# Swapping antibody side chains against a DUF7768 protein

The target is a DUF7768 domain-containing protein from Eubacteriales.

Target sequence: MLIYVAHPYNNEEKNKREVEEIIKTLVTNNPEHTFLSPIHTFGFMYDFVENYAQGINMCFNLLSICDRLILCGDWENSKGCKLEKGFAELRGIPTSIYDGGGIIN

Starting antibody Fv, with VH and VL each numbered sequentially: VH: QVQLQQSGPELVKPGASVKISCKASGYTFTRYYMNWVKQRPGQGLEWIGRINPGNGKTNYSEKFKGKATLTADKSSSTAYMHLSSLTSVDSAVYFCARDENPGDDNGGDYYWGQGTSVTVSS VL: DILLTQSPAILSVSPGERVSLSCRASQSVGKIIHWYQQRTNGSPRPLIKYAFELASGIPSRFSGSGSGTDFTLNINSVESEDIADYFCQQPLYLPYTFGAGTKLELK

Predicted starting complex, target first:
Amino acid sequence: MLIYVAHPYNNEEKNKREVEEIIKTLVTNNPEHTFLSPIHTFGFMYDFVENYAQGINMCFNLLSICDRLILCGDWENSKGCKLEKGFAELRGIPTSIYDGGGIIN
Amino acid sequence: QVQLQQSGPELVKPGASVKISCKASGYTFTRYYMNWVKQRPGQGLEWIGRINPGNGKTNYSEKFKGKATLTADKSSSTAYMHLSSLTSVDSAVYFCARDENPGDDNGGDYYWGQGTSVTVSS
Amino acid sequence: DILLTQSPAILSVSPGERVSLSCRASQSVGKIIHWYQQRTNGSPRPLIKYAFELASGIPSRFSGSGSGTDFTLNINSVESEDIADYFCQQPLYLPYTFGAGTKLELK
């Protein structure tokens, strides 16, 4: 499966590193799946993308081709994570909260 | 809390100019685009343009190029719109509105000022 | 420029009715449509973001749907405080554009 890993960013290195550790754990325990980080895919364009709507639209496009969404970190207080969750619900993309890297079936 | 306080009503003669201010508080002024929007009485909203207060970058609707000039003063957290060569069609309420920011996931929605009425009369 | 066409221009309804307001874009904007409420002499108030997301402090009787070019704002049970003008906006393409609005009236 192709799995979208959502995490708050706020252009902060600690958030980026947290996602890296989460994905390392997920990959170790789920070698048959592929994990996508929008932070690592689009984060370098943060100062270039001058419109939040354009940035979130790119995230919606990426999520639209994923099989699942995993919500990580303090996602409940993240505007981006809540929008990704709402989009996934509308598209019928199964959503779960990161649980420490268990087996994904 | 986020606030956008605009300058008071303006009554001016045709051919004059006005400068409208929008003072921001409750957030980091330089991190959000500031939009300006025109509304004539009983009519819809027209986007005039936006300014990035951090670097001074602007974008204008083609209709308002040559009419509106957007500036920002970082030290006072104030955005300005200068309207030149005023005529009766420039009589409107003008709003400043703060955009969302890609770099602030905890930021609120768009936030609008209270509006500034400009009346151009002979 | 992306033209946003709102219909109807004026909508008269009884309290408690469900209403639907239309916004059509001249080209696809994905889900990048915002809806605003504006009461007489007031500032625009955010209602719906990104076609579906309720803005902060907005009651659950408001909802939004649509994608691409066709968008709808729904009010499940109209209340007297909902008397206002309603505008859609696309903030994806420069210049940003607004619909002409729908005026909601009771009775």

All structures and binding changes here are computed predictions, not lab measurements.

## VL Lys31 to Tyr

Problem: VL Lys31 rests against the target's Phe87. What happens with Tyr there?

Solution: The predicted effect is positive, and this mutant becomes the incumbent. Tyr keeps Phe87 and adds target Phe60 and Leu90. A ring probably suits this greasy patch better than a charged chain.

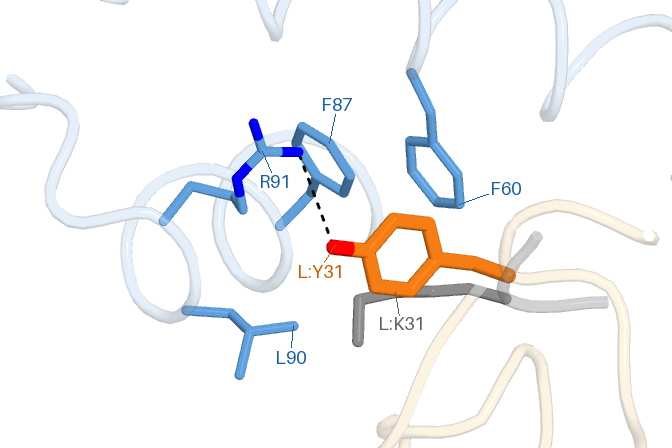
VL Lys31 (gray) to Tyr (orange), with target Phe60, Phe87, Leu90 and Arg91 in blue. These views use one predicted model apiece and draw its polar contacts as dashes; some don't hold up in repeat predictions, and the text doesn't count them.

## VL Tyr31 to Met

Problem: VL Tyr31 now touches target Phe60, Phe87 and Leu90. How does Met compare?

Solution: The predicted effect is neutral, so Tyr stays. Met misses Leu90 but holds both phenylalanines, suggesting that hydrophobic bulk matters more here than aromaticity.

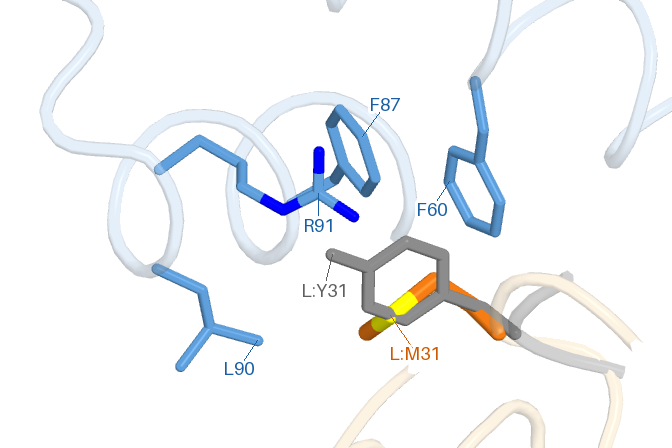
VL Tyr31 to Met, with target Phe60, Phe87 and Leu90.

## VL Phe52 to Ile

Problem: VL Phe52 lies against target Phe60, Gly86, Phe87 and Leu90. What does Ile do?

Solution: The swap has a strongly negative predicted effect. Ile retains Phe87 and Leu90 but loses Phe60 and Gly86. Glycine leaves a flat spot on the target helix, which a ring likely covers better than a short, branched chain.

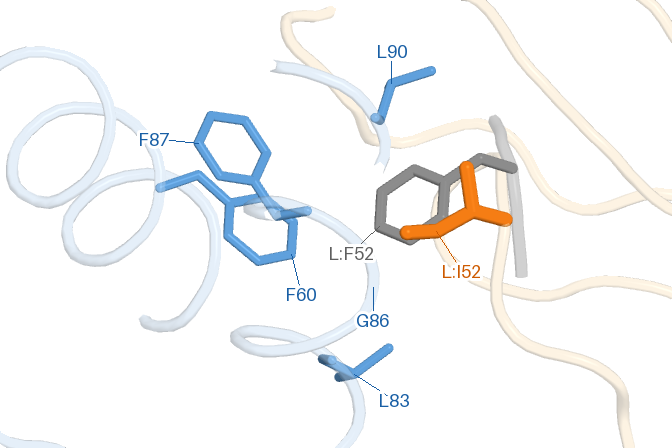
VL Phe52 to Ile, with target Phe60, Gly86, Phe87 and Leu90.

## VL Tyr31 to Arg and Tyr50 to Met

Problem: VL Tyr31 meets the target's Phe60 patch, while VL Tyr50 contacts target Tyr52, Ala53, Ile56, Phe60 and Leu83. What if they become Arg and Met?

Solution: The predicted effect is sharply negative, with no reliable binding arrangement. Removing both rings and adding charge may disrupt the hydrophobic packing, but neither swap can be singled out.

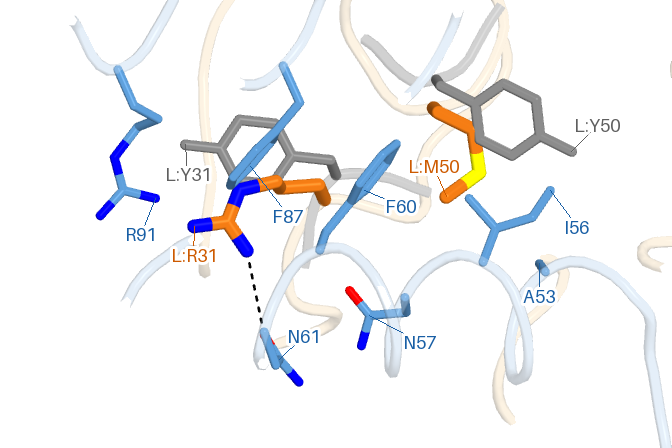
VL Tyr31 to Arg and Tyr50 to Met, with target Ile56, Phe60 and Phe87.

## VH Asn101 to Gln and VL Gly30 to Asn

Problem: VH Asn101 grazes target Tyr52, and VL Gly30 grazes target Asn57. What do Gln and Asn, respectively, bring?

Solution: Together their predicted effect is positive, making a new incumbent. VH Gln101 remains marginal in this model, while VL Asn30 hydrogen-bonds to target Asn57 and Asn61. That pairing of amides is a plausible, though unisolated, cause.

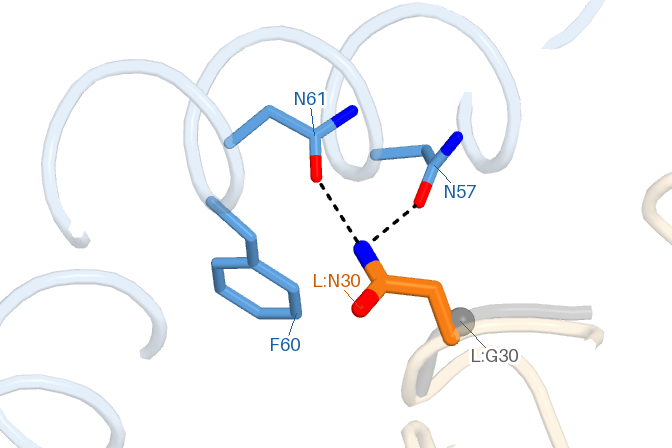
VL Gly30 to Asn, with target Asn57, Phe60 and Asn61.

## VH Tyr33 to Ala, Lys57 to Tyr, Gly103 to Tyr and VL Tyr96 to Phe

Problem: VH Tyr33 touches target Glu50, and VH Lys57 forms a salt bridge with it. VH Gly103 skims target Asn10, Tyr46 and Tyr52, and VL Tyr96 hydrogen-bonds to target Asn51. How do these swaps fare together?

Solution: The predicted effect is positive, and all four carry forward.

The antibody shifts position. VH Tyr103 nestles among target Met45, Tyr46, Tyr52 and Ile56, hydrogen-bonding to the backbones of Asn10, Tyr52 and Ile56. VH Ala33 meets target Val49, while VH Tyr57 and VL Phe96 make only glancing contact. Salt bridges to target Glu50 and Lys79 disappear, and VH Arg31 gains one with target Asp47. Filling the space beside the old glycine may outweigh the losses, though the credit belongs to the set.

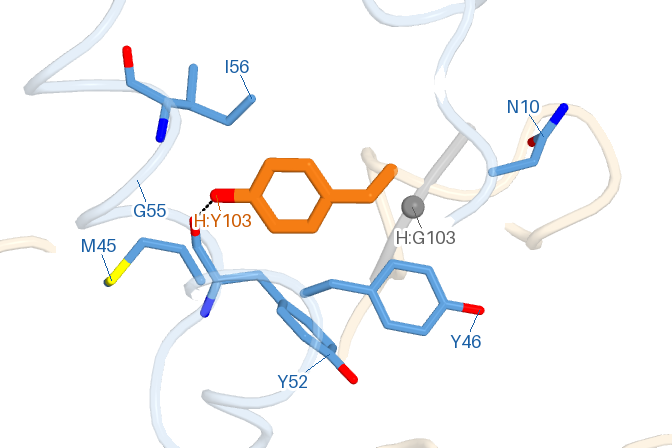
VH Gly103 to Tyr, with target Asn10, Met45, Tyr46, Tyr52 and Ile56.

## VH Tyr32 to His, Arg50 to Lys, Asn55 to Pro and VL Ile32 to Leu

Problem: VH Tyr32 and Asn55 brush target Val49 and Glu50, respectively. VH Arg50 leans on Glu50 and hydrogen-bonds to its backbone, and VL Ile32 touches target Asn57 and Phe60. What does this combination do?

Solution: Its predicted effect is negative. VH Lys50 keeps the backbone bond, VH Pro55 reaches target Val49, and VH His32 stays peripheral. VL Leu32 trades target Phe60 for Ala53, and VH Asn52 loses its bond to target Glu50. Several small losses may add up.

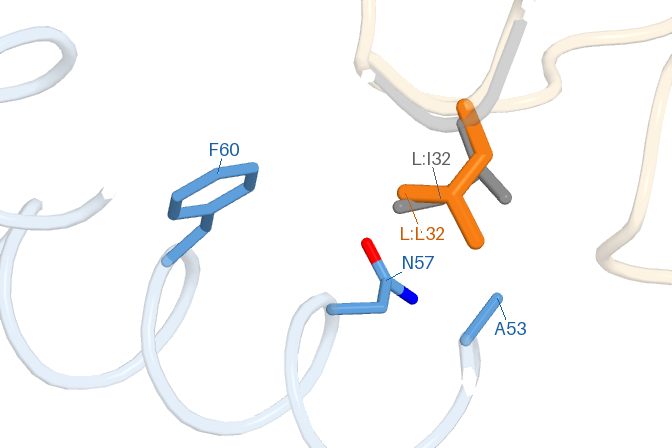
VL Ile32 to Leu, with target Ala53, Asn57 and Phe60.

## VH Tyr103 to Phe and VL Tyr50 to Pro

Problem: VH Tyr103 bonds to the target backbone from its pocket, and VL Tyr50 covers target Ala53, Ile56, Phe60 and Leu83. What follows with Phe and Pro?

Solution: The pair gives a negative predicted effect. Lacking a hydroxyl, VH Phe103 loses the bonds to target Tyr52 and Ile56. VL Pro50 keeps only target Phe60 and Leu83. Either loss could be responsible.

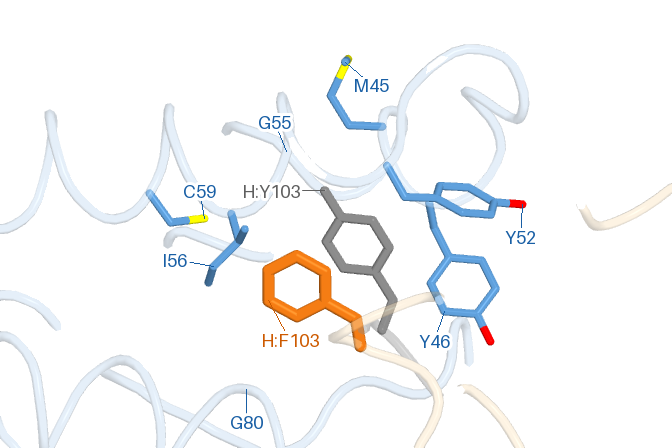
VH Tyr103 to Phe, with target Tyr46, Tyr52, Ile56 and Gly80.

## VH Tyr103 to Pro, Asp105 to Asn, VL Phe52 to Ile and Pro91 to Ile

Problem: VH Tyr103 fills its pocket, and VH Asp105 engages target Asn10, Ser78 and Lys79. VL Phe52 covers the Phe87 patch, and the VL Pro91 backbone bonds to target Asn51. What if all are replaced?

Solution: The predicted effect is heavily negative, and no dependable complex emerges. VL Ile52 already fared badly alone, and removing the VH Tyr103 ring may compound that.

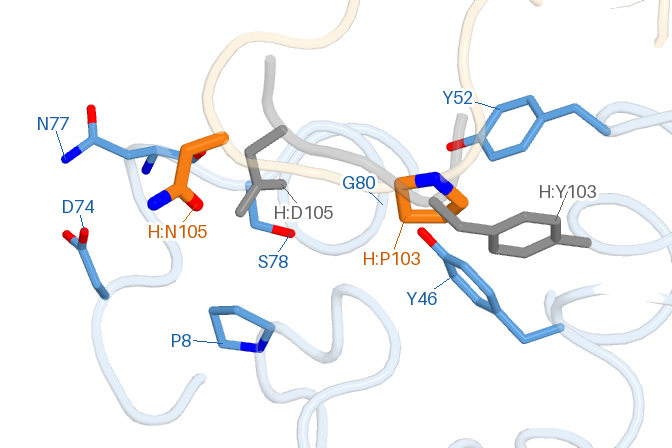
VH Tyr103 to Pro and Asp105 to Asn, with target Tyr46, Tyr52 and Ser78.

## VL Leu92 to Val

Problem: VL Leu92 touches target Asn57, and its backbone hydrogen-bonds to target Gln54. How does Val do?

Solution: Here the predicted effect is negative. Val keeps the bond but sits against Gln54 instead of Asn57, perhaps for lack of reach. VH Tyr103 also loses target Asn10 and Met45.

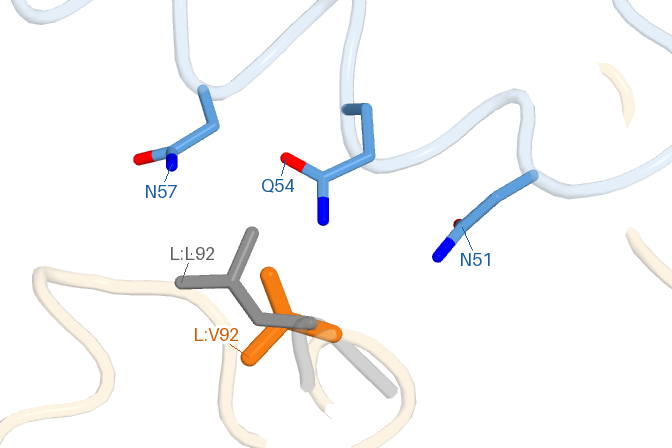
VL Leu92 to Val, with target Asn51, Gln54 and Asn57.

## VH Arg31 to Lys, Asp99 to Tyr, Asp105 to Gly and VL Ile32 to Val

Problem: VH Arg31 engages target Tyr46, Asp47 and Tyr52, while VH Asp99 skirts target Val49, Glu50 and Tyr52. VH Asp105 holds target Asn10, Ser78 and Lys79, and VL Ile32 meets target Asn57 and Phe60. What comes of changing them together?

Solution: A negative effect is predicted. VH Lys31 and Tyr99 find no stable partner, VH Gly105 keeps only a backbone bond to target Asn10, and VL Val32 loses target Phe60. The cost may be shared.

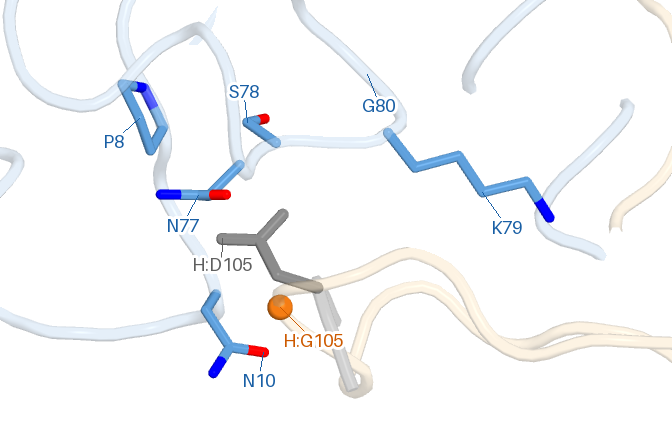
VH Asp105 to Gly, with target Asn10, Ser78 and Lys79.

## VH Arg31 to Leu

Problem: VH Arg31 forms a salt bridge with target Asp47 and hydrogen-bonds to target Tyr46 and Tyr52. What happens with Leu?

Solution: The predicted effect is negligible, and Arg stays. Leu retains only a backbone bond to Tyr52. The salt bridge seems dispensable, perhaps because water competes for the charges.

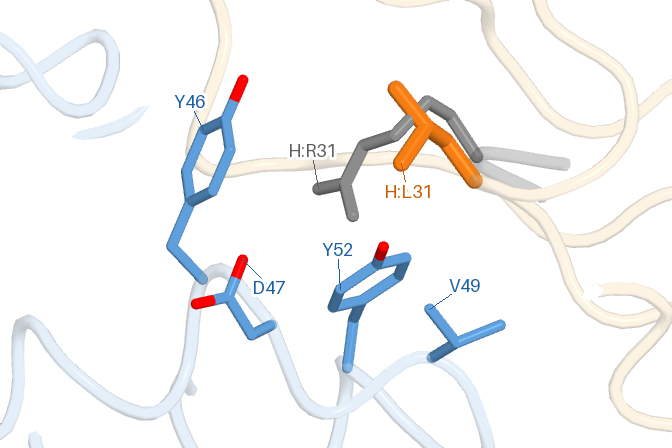
VH Arg31 to Leu, with target Tyr46, Asp47 and Tyr52.

## VH Arg31 to Phe, Tyr32 to Leu, VL Ile32 to Gln and Phe52 to Leu

Problem: VH Arg31 engages target Tyr46, Asp47 and Tyr52, and VH Tyr32 grazes target Val49. VL Ile32 and Phe52 both touch target Phe60. How does this mutant fare?

Solution: Its predicted effect is severely negative, and its placement is uncertain. Losing the VL Phe52 ring is a suspect, given the Ile result, but the swaps cannot be separated.

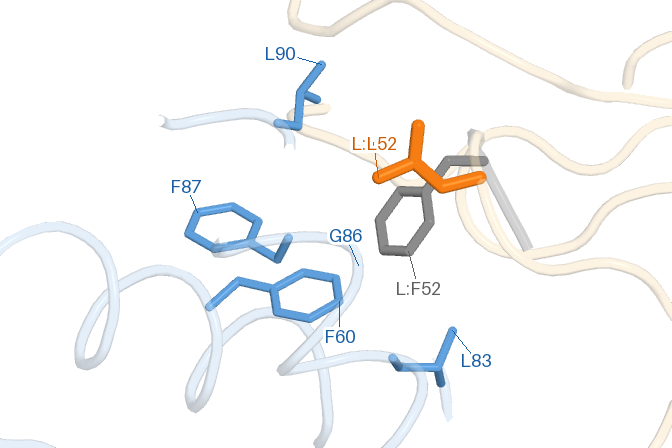
VL Phe52 to Leu, with target Phe60, Leu83, Gly86, Phe87 and Leu90.

## VH Thr30 to Ile and VL Phe96 to Thr

Problem: VH Thr30 and VL Phe96 only brush target Val49 and Asn51, respectively. What do Ile and Thr do there?

Solution: The predicted effect comes out negative. Neither new residue keeps steady contact, and VH Asn52 loses its bond to target Glu50. The faint original contacts hardly explain this, so an indirect change in loop support is possible.

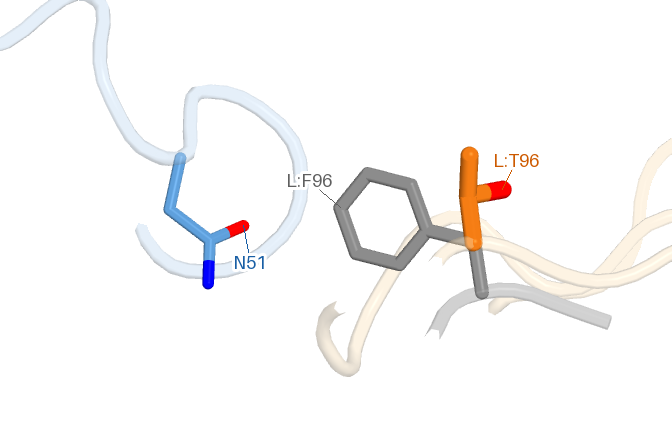
VL Phe96 to Thr, with target Asn51.

## VH Asp105 to Ser

Problem: VH Asp105 bonds to target Asn10 and the Lys79 backbone, and rests against target Ser78. How does Ser compare?

Solution: This swap is negative in its predicted effect. Ser still bonds to Asn10 but loses Ser78 and Lys79, and VH Gln101 and Asp104 also release Lys79. Asp's longer, charged side chain probably helps anchor the whole loop.

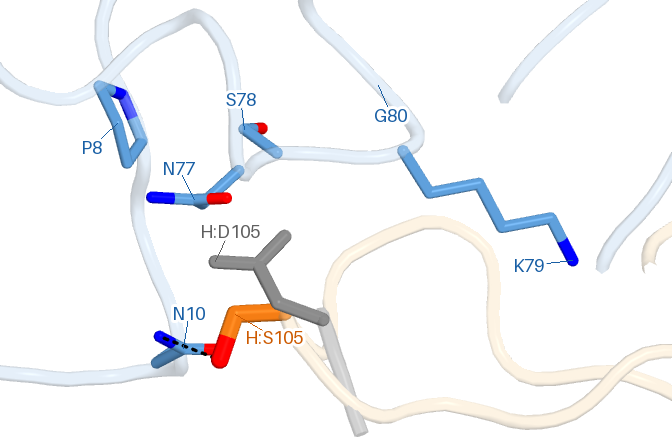
VH Asp105 to Ser, with target Asn10, Ser78 and Lys79.

## VH Pro102 to Asp

Problem: VH Pro102 sits against target Tyr52 and Ile56. What does Asp change?

Solution: The predicted effect is essentially nil, and Pro stays. Asp gives up Ile56 but hydrogen-bonds to Tyr52 and the target's Gly80 backbone. Salt bridges form with target Lys79 while the one to Asp47 breaks, so gains and losses may cancel.

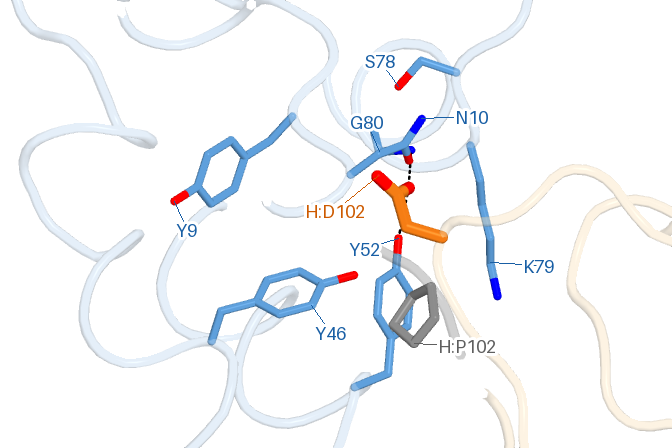
VH Pro102 to Asp, with target Tyr52, Lys79 and Gly80.

## VL Leu92 to Pro

Problem: VL Leu92 contacts target Asn57 and bonds through its backbone to target Gln54. What about Pro?

Solution: The prediction is a large negative effect. Pro keeps Asn57 but loses the Gln54 bond, which the less damaging Val preserved. Proline's constrained backbone and missing amide hydrogen are likely reasons.

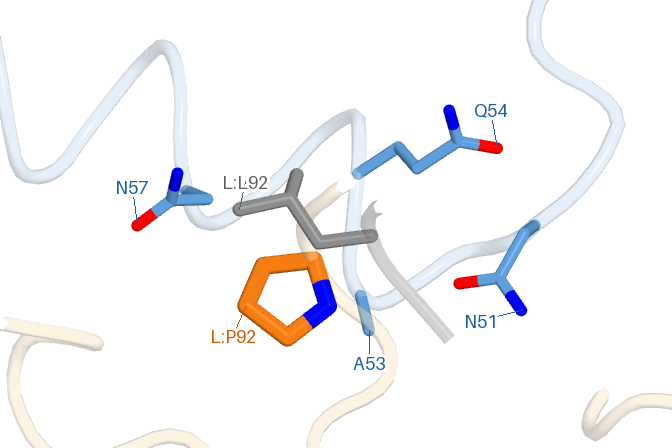
VL Leu92 to Pro, with target Gln54 and Asn57.

## The resulting design

The best design is the sixth mutant, carrying VH Ala33, Tyr57, Gln101 and Tyr103 with VL Asn30, Tyr31 and Phe96. Its predicted binding is far better than the start's, and its interface is confidently modelled.

Final sequence: VH: QVQLQQSGPELVKPGASVKISCKASGYTFTRYAMNWVKQRPGQGLEWIGRINPGNGYTNYSEKFKGKATLTADKSSSTAYMHLSSLTSVDSAVYFCARDEQPYDDNGGDYYWGQGTSVTVSS VL: DILLTQSPAILSVSPGERVSLSCRASQSVNYIIHWYQQRTNGSPRPLIKYAFELASGIPSRFSGSGSGTDFTLNINSVESEDIADYFCQQPLYLPFTFGAGTKLELK

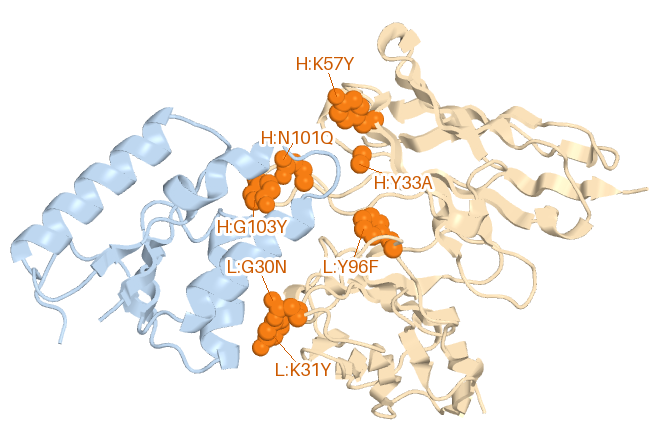
The final complex, with the target pale blue, the binder pale orange and side chains that differ from the start as orange spheres.

## What this target wants

The predictions favor large hydrophobic side chains over the target's helical patch around Phe60, Leu83 and Phe87. That means Phe at VL 52 and Tyr or Met at VL 31. Tyr at VL 50 and Ile at VL 32 also look worth keeping, though they were only changed in combination.

They also favor Asp at VH 105 for target Asn10, Ser78 and Lys79, and Leu at VL 92 for target Gln54 and Asn57. With support only from combined swaps, Tyr at VH 103 suits the pocket by target Tyr46, Tyr52 and Ile56, and Asn at VL 30 suits target Asn57 and Asn61.

VH 31 and VH 102 each tolerate a very different side chain, and salt bridges are a poor guide to predicted binding. The swaps to avoid are Ile at VL 52, Val or especially Pro at VL 92, and shortening VH Asp105.